Mutating a nanobody against a DUF1801 domain-containing protein

The target was a DUF1801 domain-containing protein from Xanthomonadaceae: MKTPRQSAATTNSTAAETQPNLFAALRSLMIPYRSRLDVVHDEDDHFYANCRHLDAKGKAQFFGAVKVSGRKHVVHFMPVYDFPELLSDISPALKKRMQGKSCFNFDALDPALLQELQHLVEQGVARYENAGKL

The starting binder was a 118-residue nanobody: QVQLVESGGGLVRPGGSLRLSCAASGSSIRIYSMGWYRQAPGKQRELVARITSMGRTYYADSVKGRFTISRDNAKNAVYLQMNSLKPEDTAVYYCNAEGPYYEPLEYWGQGTQVTVSS

Predicted starting complex, target first:
């Protein structure tokens, strides 16, 4: 007989769909806008979207992405690249997650940082709307 | 690596039509932005049309209403339907594939000649 005590206590998956993983939490920051975006990837480890706006050379404007690389989750958000003043008031904790001008790295679910990033995404979307990119 | 091979060029009278094909191999074009460019003798290569991975199209003013770009990801191919051809459309036509933001690689075909002449 296997070790049923441990199986009965832990392997019964206590509502896995009610315990969002880090990728799903980060993806959810962009999902409210998906009906206005061109979603190129939407897989279990990769969300990638462009704006529908095309530039003067007919190229799509990259909007953002969430990509899993091991335990590292990378969020790309192009509005802060185009409008770096959006970063002026972000917390030191969120600043520590940045790599380069438009990427944020996470390795754990942090509700306060996710809430702060959600506000930044909302601000970035508003700036892209005003610029005619959304 | 993506390899692109154009076909369908030729000699056609003004007002005629041609359909160019661009067959891709090596990798799927599903995530690539695809385009047609052309170069006439003594001129710079110029954009004709582009189509994004999601099917949005862009046309140079000189070809709007006459040319239609399309893609078939299942056949790994891109097409240019050219109608109402004019002598100024005479050029070598090139297929182009461009990767997404953090894969900024471009691939070009060798080109196919289109000649519009009476």
């Amino acid at each position: 007989m296997k070790t049923p005590r441990q199986s009965a206590a832990t392997t019964n998956s206590t509502a896995a769909e009610t315990q969002p993983n880090l990728f799903a939490a980060l993806r959810s920051l962009m999902i409210p806008y998906r009906s206005r975006l061109d979603v190129v990837h939407d897989e279990d480890d990769h969300f990638y979207a462009n704006c529908r706006h095309l530039d003067a050379k007919g190229k799509a404007q990259f909007f953002g992405a969430v990509k899993v690389s091991g335990r590292k989750h990378v969020v790309h958000f192009m509005p802060v690249y185009d409008f770096p003043e959006l970063l002026s008031d972000i917390s030191p904790a969120l600043k520590k997650r940045m790599q380069g001008k438009s990427c944020f790295n996470f390795d754990a679910l942090d509700p306060a940082l996710l809430q702060e990033l959600q506000h930044l995404v909302e601000q970035g979307v508003a700036r892209y709307e005003n610029a005619g990119k959304l | 690596q993506v390899q692109l091979v154009e076909s369908g060029g030729g000699l056609v009278r003004p007002g005629g039509s041609l359909r160019l094909s661009c067959a891709a191999s090596g990798s799927s074009i599903r995530i690539y932005s695809m385009g047609w460019y052309r170069q006439a003798p003594g001129k710079q290569r110029e954009l004709v049309a582009r189509i994004t991975s999601m099917g949005r199209t862009y046309y140079a003013d000189s070809v709007k209403g006459r040319f239609t770009i399309s893609r078939d990801n299942a056949k790994n191919a891109v097409y240019l339907q050219m109608n109402s051809l004019k002598p100024e459309d005479t050029a070598v036509y090139y297929c182009n594939a461009e990767g997404p933001y953090y894969e900024p690689l471009e691939y070009w075909g060798q080109g196919t000649q289109v000649t519009v002449s009476s």

The site spanned target strands bearing D38 to H41, E43, H46, Y48, A65, K67 and H76, and loop residues from R52 to F62. Numbering is sequential along each chain, without an antibody scheme. All structures and binding changes were computed, and none was checked by experiment.

The first step combined R30L in CDR1 with R50T in CDR2. R30 had hydrogen-bonded to the target's V40 backbone, and R50 had rested against its G58 and K59. The pair was predicted to hurt binding and was dropped. T50 bonded to the target's G58 backbone, but L30 kept no lasting contact, so the shorter side chains may have lacked reach.

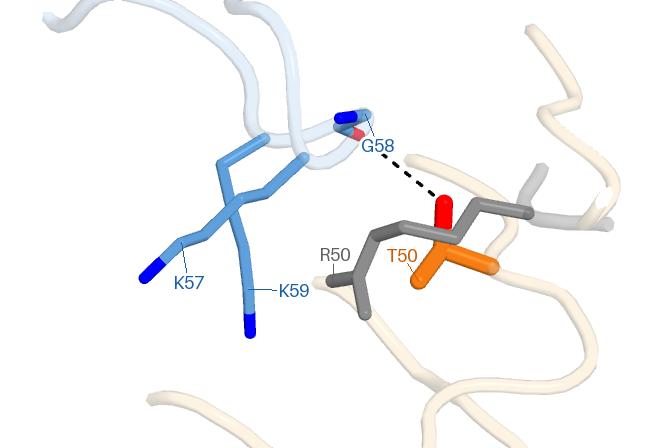
R50T near target K57, G58 and K59, with the old side chain gray, the new one orange and target residues blue. Only one of the repeated predictions is pictured each time, with dashes for its possible hydrogen bonds; only those that persist from model to model count as bonds in the text.

Next came S53D and E98D. S53 had grazed the target's V40, while E98 in CDR3 formed a salt bridge with its K59. The binder was now expected to bind far less readily, and could not be placed reliably. Aspartate may have been too short for the bridge, or unwelcome beside the nonpolar valine.

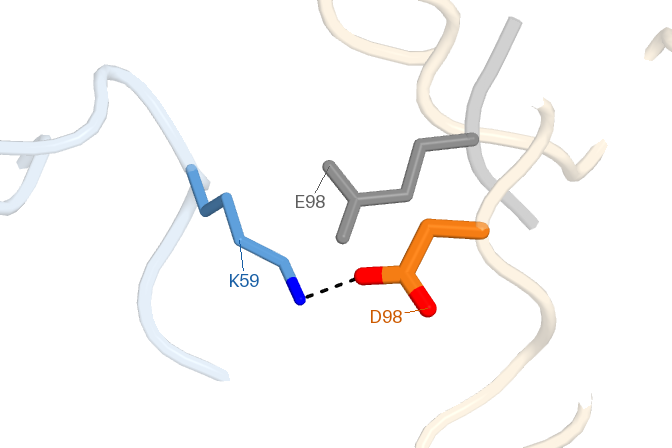
E98D beside target K59.

R56N and Y58V both altered CDR2. R56 had formed a salt bridge with target D38, close to the like-charged target R52. Y58 had bonded to the target's A56 backbone and lain against its A56 and G58. This variant was predicted to engage much less tightly than the starting design. No dependable pose emerged, plausibly because both a charge pair and an aromatic contact were removed.

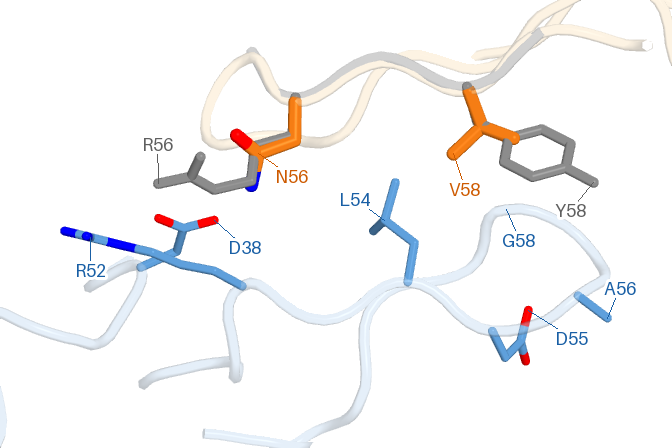
R56N and Y58V laid onto the earlier pose, near target D38, R52, A56 and G58.

R50S was then paired with Y101R. R50 had touched target G58 and K59, while Y101 lay against target F62 and M78 and bonded through its backbone to target Y48. Computed binding went down. R101 kept those contacts, but S50 only brushed target G58, and the binder's R30 and Y58 lost their hydrogen bonds. Weaker support outside CDR3 may have been responsible.

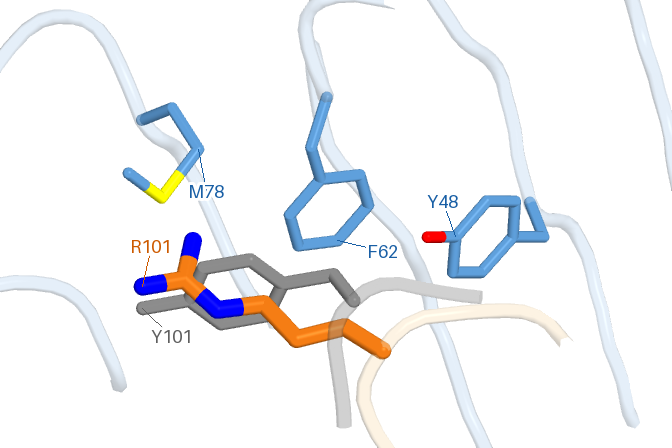
Y101R among target Y48, F62 and M78.

The next step introduced I31T and M54V. I31 had sat against target V40 and H41, and M54 against target D38, V39 and V40. Following these mutations, predicted binding was enhanced, and this became the best design so far. T31 kept both contacts, V54 touched only target D38, and the binder's R30 lost its hydrogen bond. These losses did not explain the gain, though compact side chains may have fitted the strand more easily.

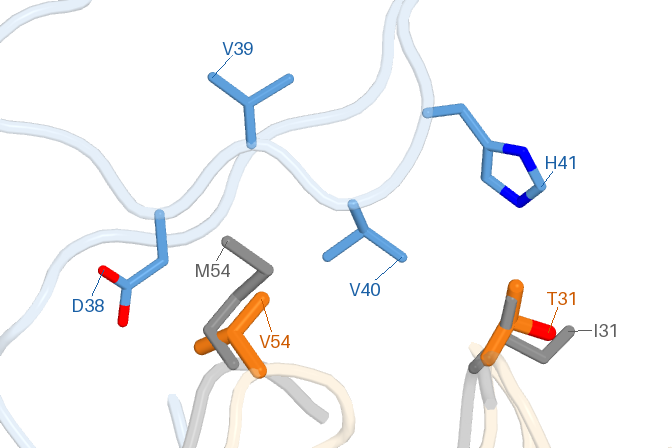
I31T and M54V along target D38 to H41.

Y58R and P100G were tried on this new background. Y58 had bonded to the target's A56 backbone and covered its A56 to G58, while P100 rested on target Y48. The pair was predicted to hurt binding badly. R58 bonded instead to the backbone of target L54 and D55, G100 scarcely reached target Y48, and the binder's Y102 switched its hydrogen bond from target H46 to H76. Losing the aromatic ring and loosening CDR3 with glycine could both have contributed.

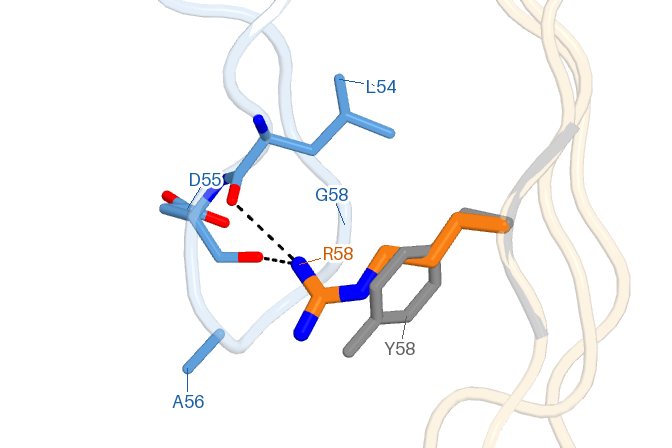
Y58R near target L54, D55, A56 and G58, with the old binder laid onto the new pose.

R50V and V54A followed. R50 had by now been bonding to the target's G58 backbone, and V54 touching its D38. The binder was expected to bind much less readily. A54 still met target D38, but V50 lay against target L54, and the binder's Y58 moved toward target R52 and L54. The arginine may have helped keep CDR2 aligned with this loop.

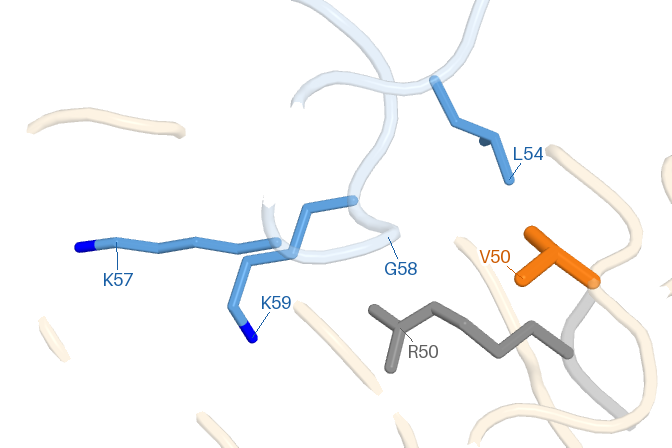
R50V near target L54, K57, G58 and K59.

S53P and Y101P placed prolines in two loops. S53 had only skimmed target V40, while Y101 had its backbone bond to target Y48 and contacts with target F62 and M78. The variant was predicted to engage more tightly than the best design so far, and replaced it. P53 settled on target V40, and P101 on target Y48 and F62. The binder's T31 and Y102 gained contacts, and its R50 bonded to the target's K57 backbone. Proline cannot donate a backbone hydrogen bond, but snug packing and stiffer loops probably compensated, with neither mutation's share isolated.

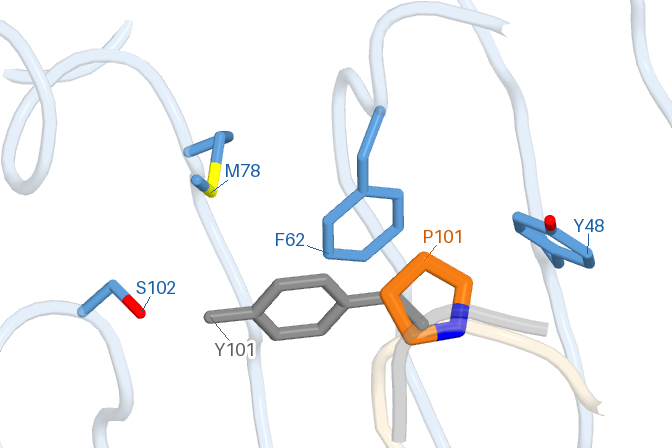
Y101P near target Y48, F62 and M78.

E98Y, alone, replaced the glutamate paired with target K59. Computed binding fell. Y98 lay along that lysine and bonded to the target's A60 backbone, while the binder shifted and its E106 took over the salt bridge. The original charge pair apparently supported a better arrangement.

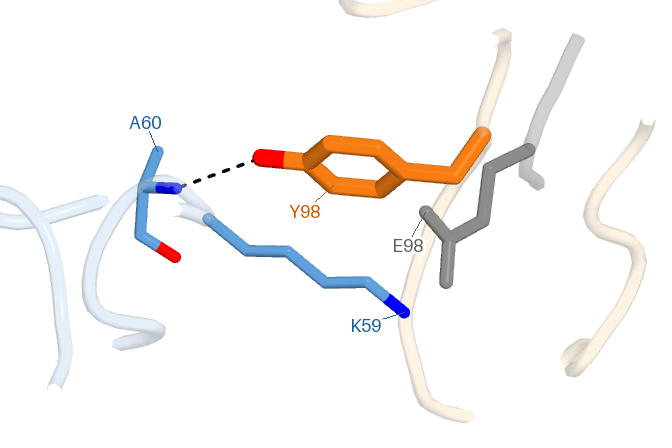
E98Y beside target K59 and A60.

Y102F removed a single hydroxyl. Y102 had hydrogen-bonded to target H46 while nestling among target Y48, F62, A65, K67 and H76. After this mutation, predicted binding was reduced. F102 kept the other neighbors but lost target H46, and the binder's P101 left target Y48. The hydroxyl probably helped seat the ring.

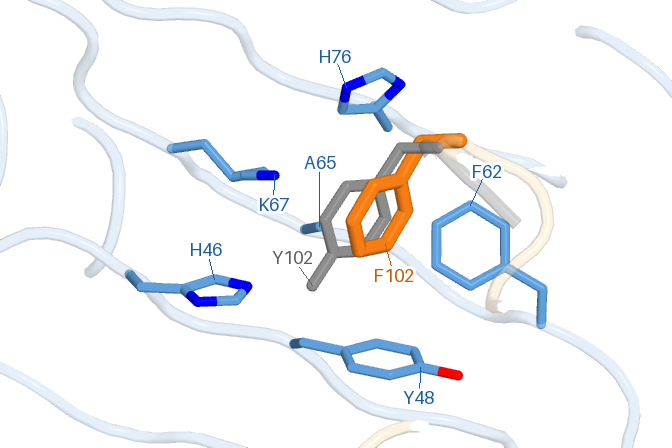
Y102F among target H46, Y48, F62, A65, K67 and H76.

R30W was combined with P101V. R30 had come to form a salt bridge with target E43, and P101 had rested on target Y48 and F62. Together they were predicted to hurt binding severely. W30 made only glancing contacts, and although V101 restored the backbone bond to target Y48, the binder's Y102 lost target F62. The missing charge pair and poorer CDR3 packing were both plausible causes.

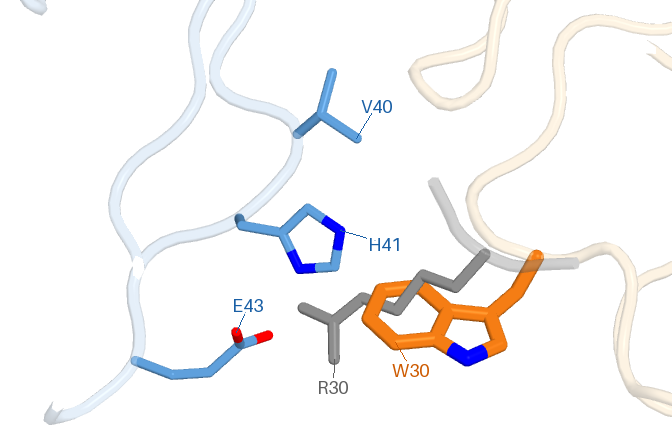
R30W near target V40, H41 and E43.

R56F and P101L changed the arginine paired with target D38 and the proline against target Y48 and F62. The binder was expected to bind far less readily, and its placement was uncertain. Phenylalanine could not replace the salt bridge, and leucine may have relaxed CDR3.

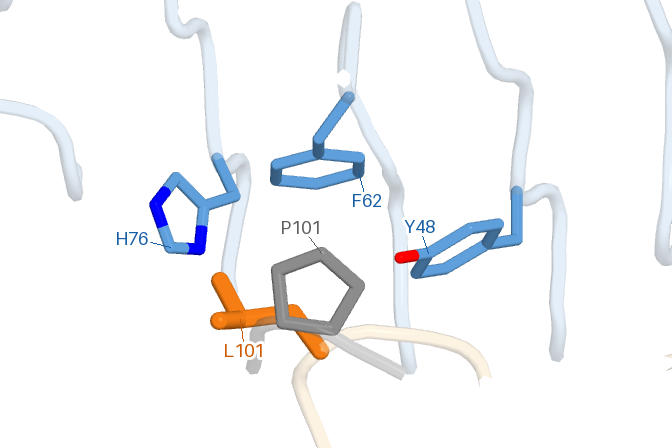
P101L near target Y48, F62 and H76.

R30H and P101W again changed the partner of target E43 and the proline on target Y48 and F62. This variant was predicted to engage less tightly than the best design so far. H30 touched target H41 without a salt bridge. W101 bonded through its backbone to target Y48 and reached target F62, M78 and Y81, but the binder's Y102 lost packing against target H46, F62 and A65. The bulky ring may have gained contacts at its neighbor's expense.

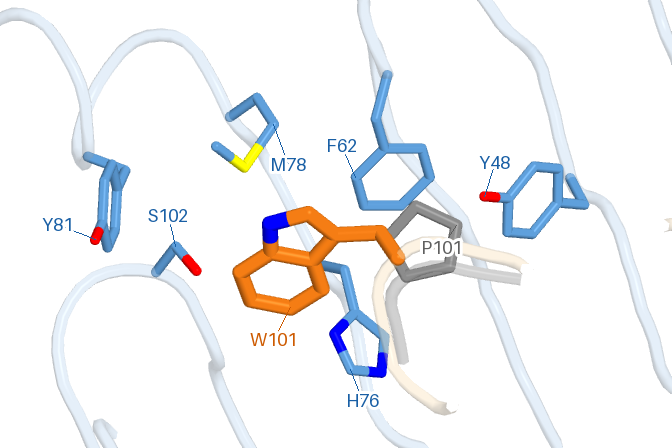
P101W near target Y48, F62, M78 and Y81.

Y102D exchanged the tyrosine bonded to target H46, and surrounded by target Y48, F62, A65, K67 and H76, for a short acid. Computed binding dropped sharply. D102 hardly reached target H46, K67 and H76. Even with a lysine nearby, charge seemed a poor substitute for a ring filling this largely aromatic patch.

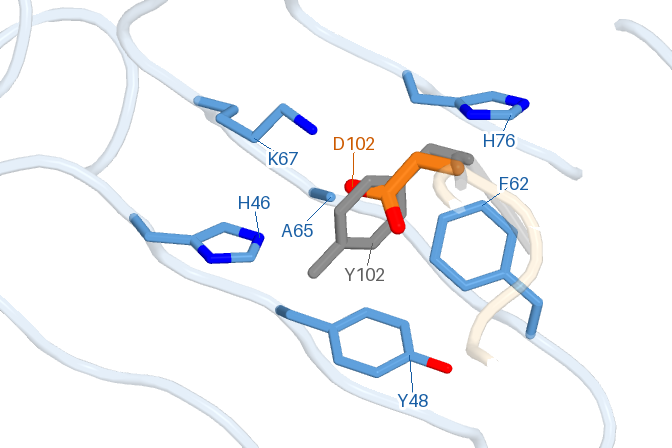
Y102D among target H46, Y48, F62, K67 and H76.

P100A changed the other CDR3 proline touching target Y48. Following this mutation, predicted binding was enhanced, giving a new best design so far. A100 kept that contact, while the binder's T31, V54 and Y102 each lost one. The contacts offered no explanation, though alanine may have eased the backbone constraint of consecutive prolines.

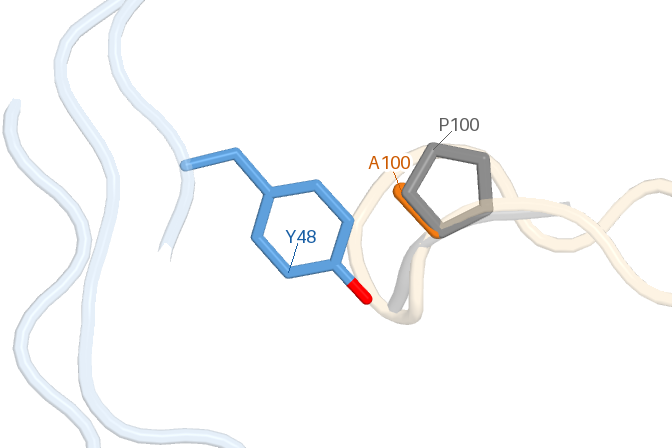
P100A against target Y48.

V54A and Y58A were then made on that design. V54 had touched target D38, and Y58 had bonded to the target's A56 backbone and lain on its K57 and G58. The pair was predicted to hurt binding greatly. The binder shifted, leaving A54 just brushing target E43 and A58 without a stable partner. The two alanines probably left CDR2 too little to hold with.

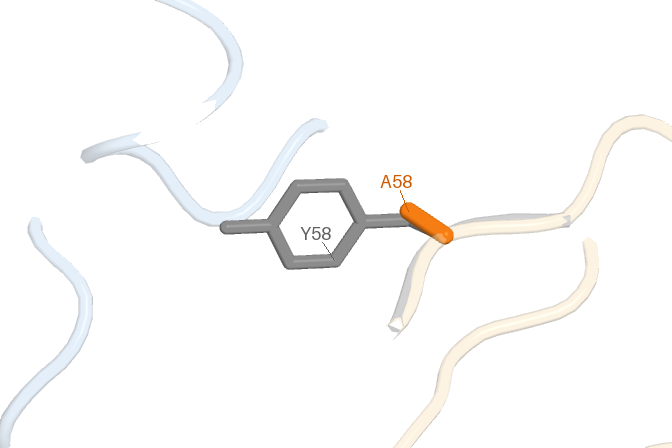
Y58A, with the old binder laid onto the new pose and no target residue close enough to draw.

P101N, alone, replaced the proline on target Y48 and F62. The binder was now expected to bind less readily. N101 touched target F62 and bonded through its backbone to target Y48, but no longer packed against that ring. Proline's shape and rigidity seemed to be worth more than the hydrogen bond.

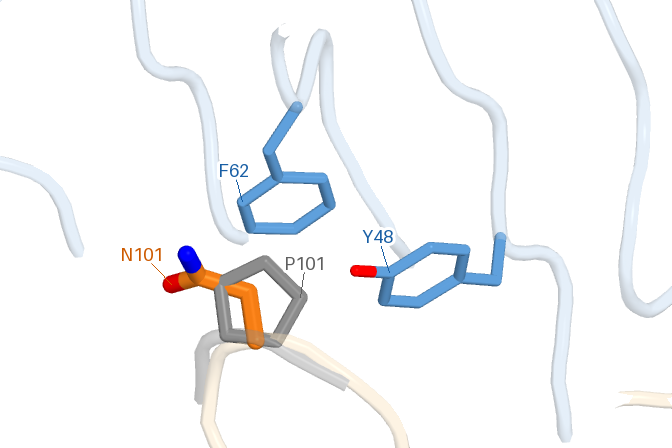
P101N beside target Y48 and F62.

The best design overall carried I31T, S53P, M54V, P100A and Y101P. It had a confidently modelled interface and was predicted to bind far better than the start: QVQLVESGGGLVRPGGSLRLSCAASGSSIRTYSMGWYRQAPGKQRELVARITPVGRTYYADSVKGRFTISRDNAKNAVYLQMNSLKPEDTAVYYCNAEGAPYEPLEYWGQGTQVTVSS

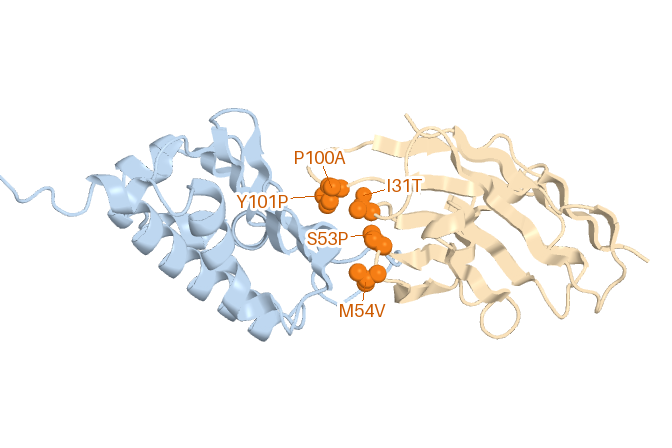
The final complex, with the target pale blue, the binder pale orange and the changed side chains as orange spheres.

For this target, the predictions favored a compact CDR3 against the aromatic patch. Binder A100 and P101 covered target Y48, with the proline also meeting target F62, and position 102 needed tyrosine's ring and its hydroxyl for target H46. Along the target's D38 to H41 strand, modest side chains such as T31, P53 and V54 were preferred, although they were introduced only in pairs.

Around this core, the favored design kept binder R30, R56, E98 and E103 paired with target E43, D38, K59 and K67 respectively, although E103 was never varied. Binder R50 and Y58 held the backbone of the target's A56 to G58 loop. Evidence for the arginines and Y58 came only from double mutations. The predictions argued against breaking the tested salt bridges, trimming the loop-binding side chains, replacing Y102, or trading P101 for bulk or a backbone hydrogen bond.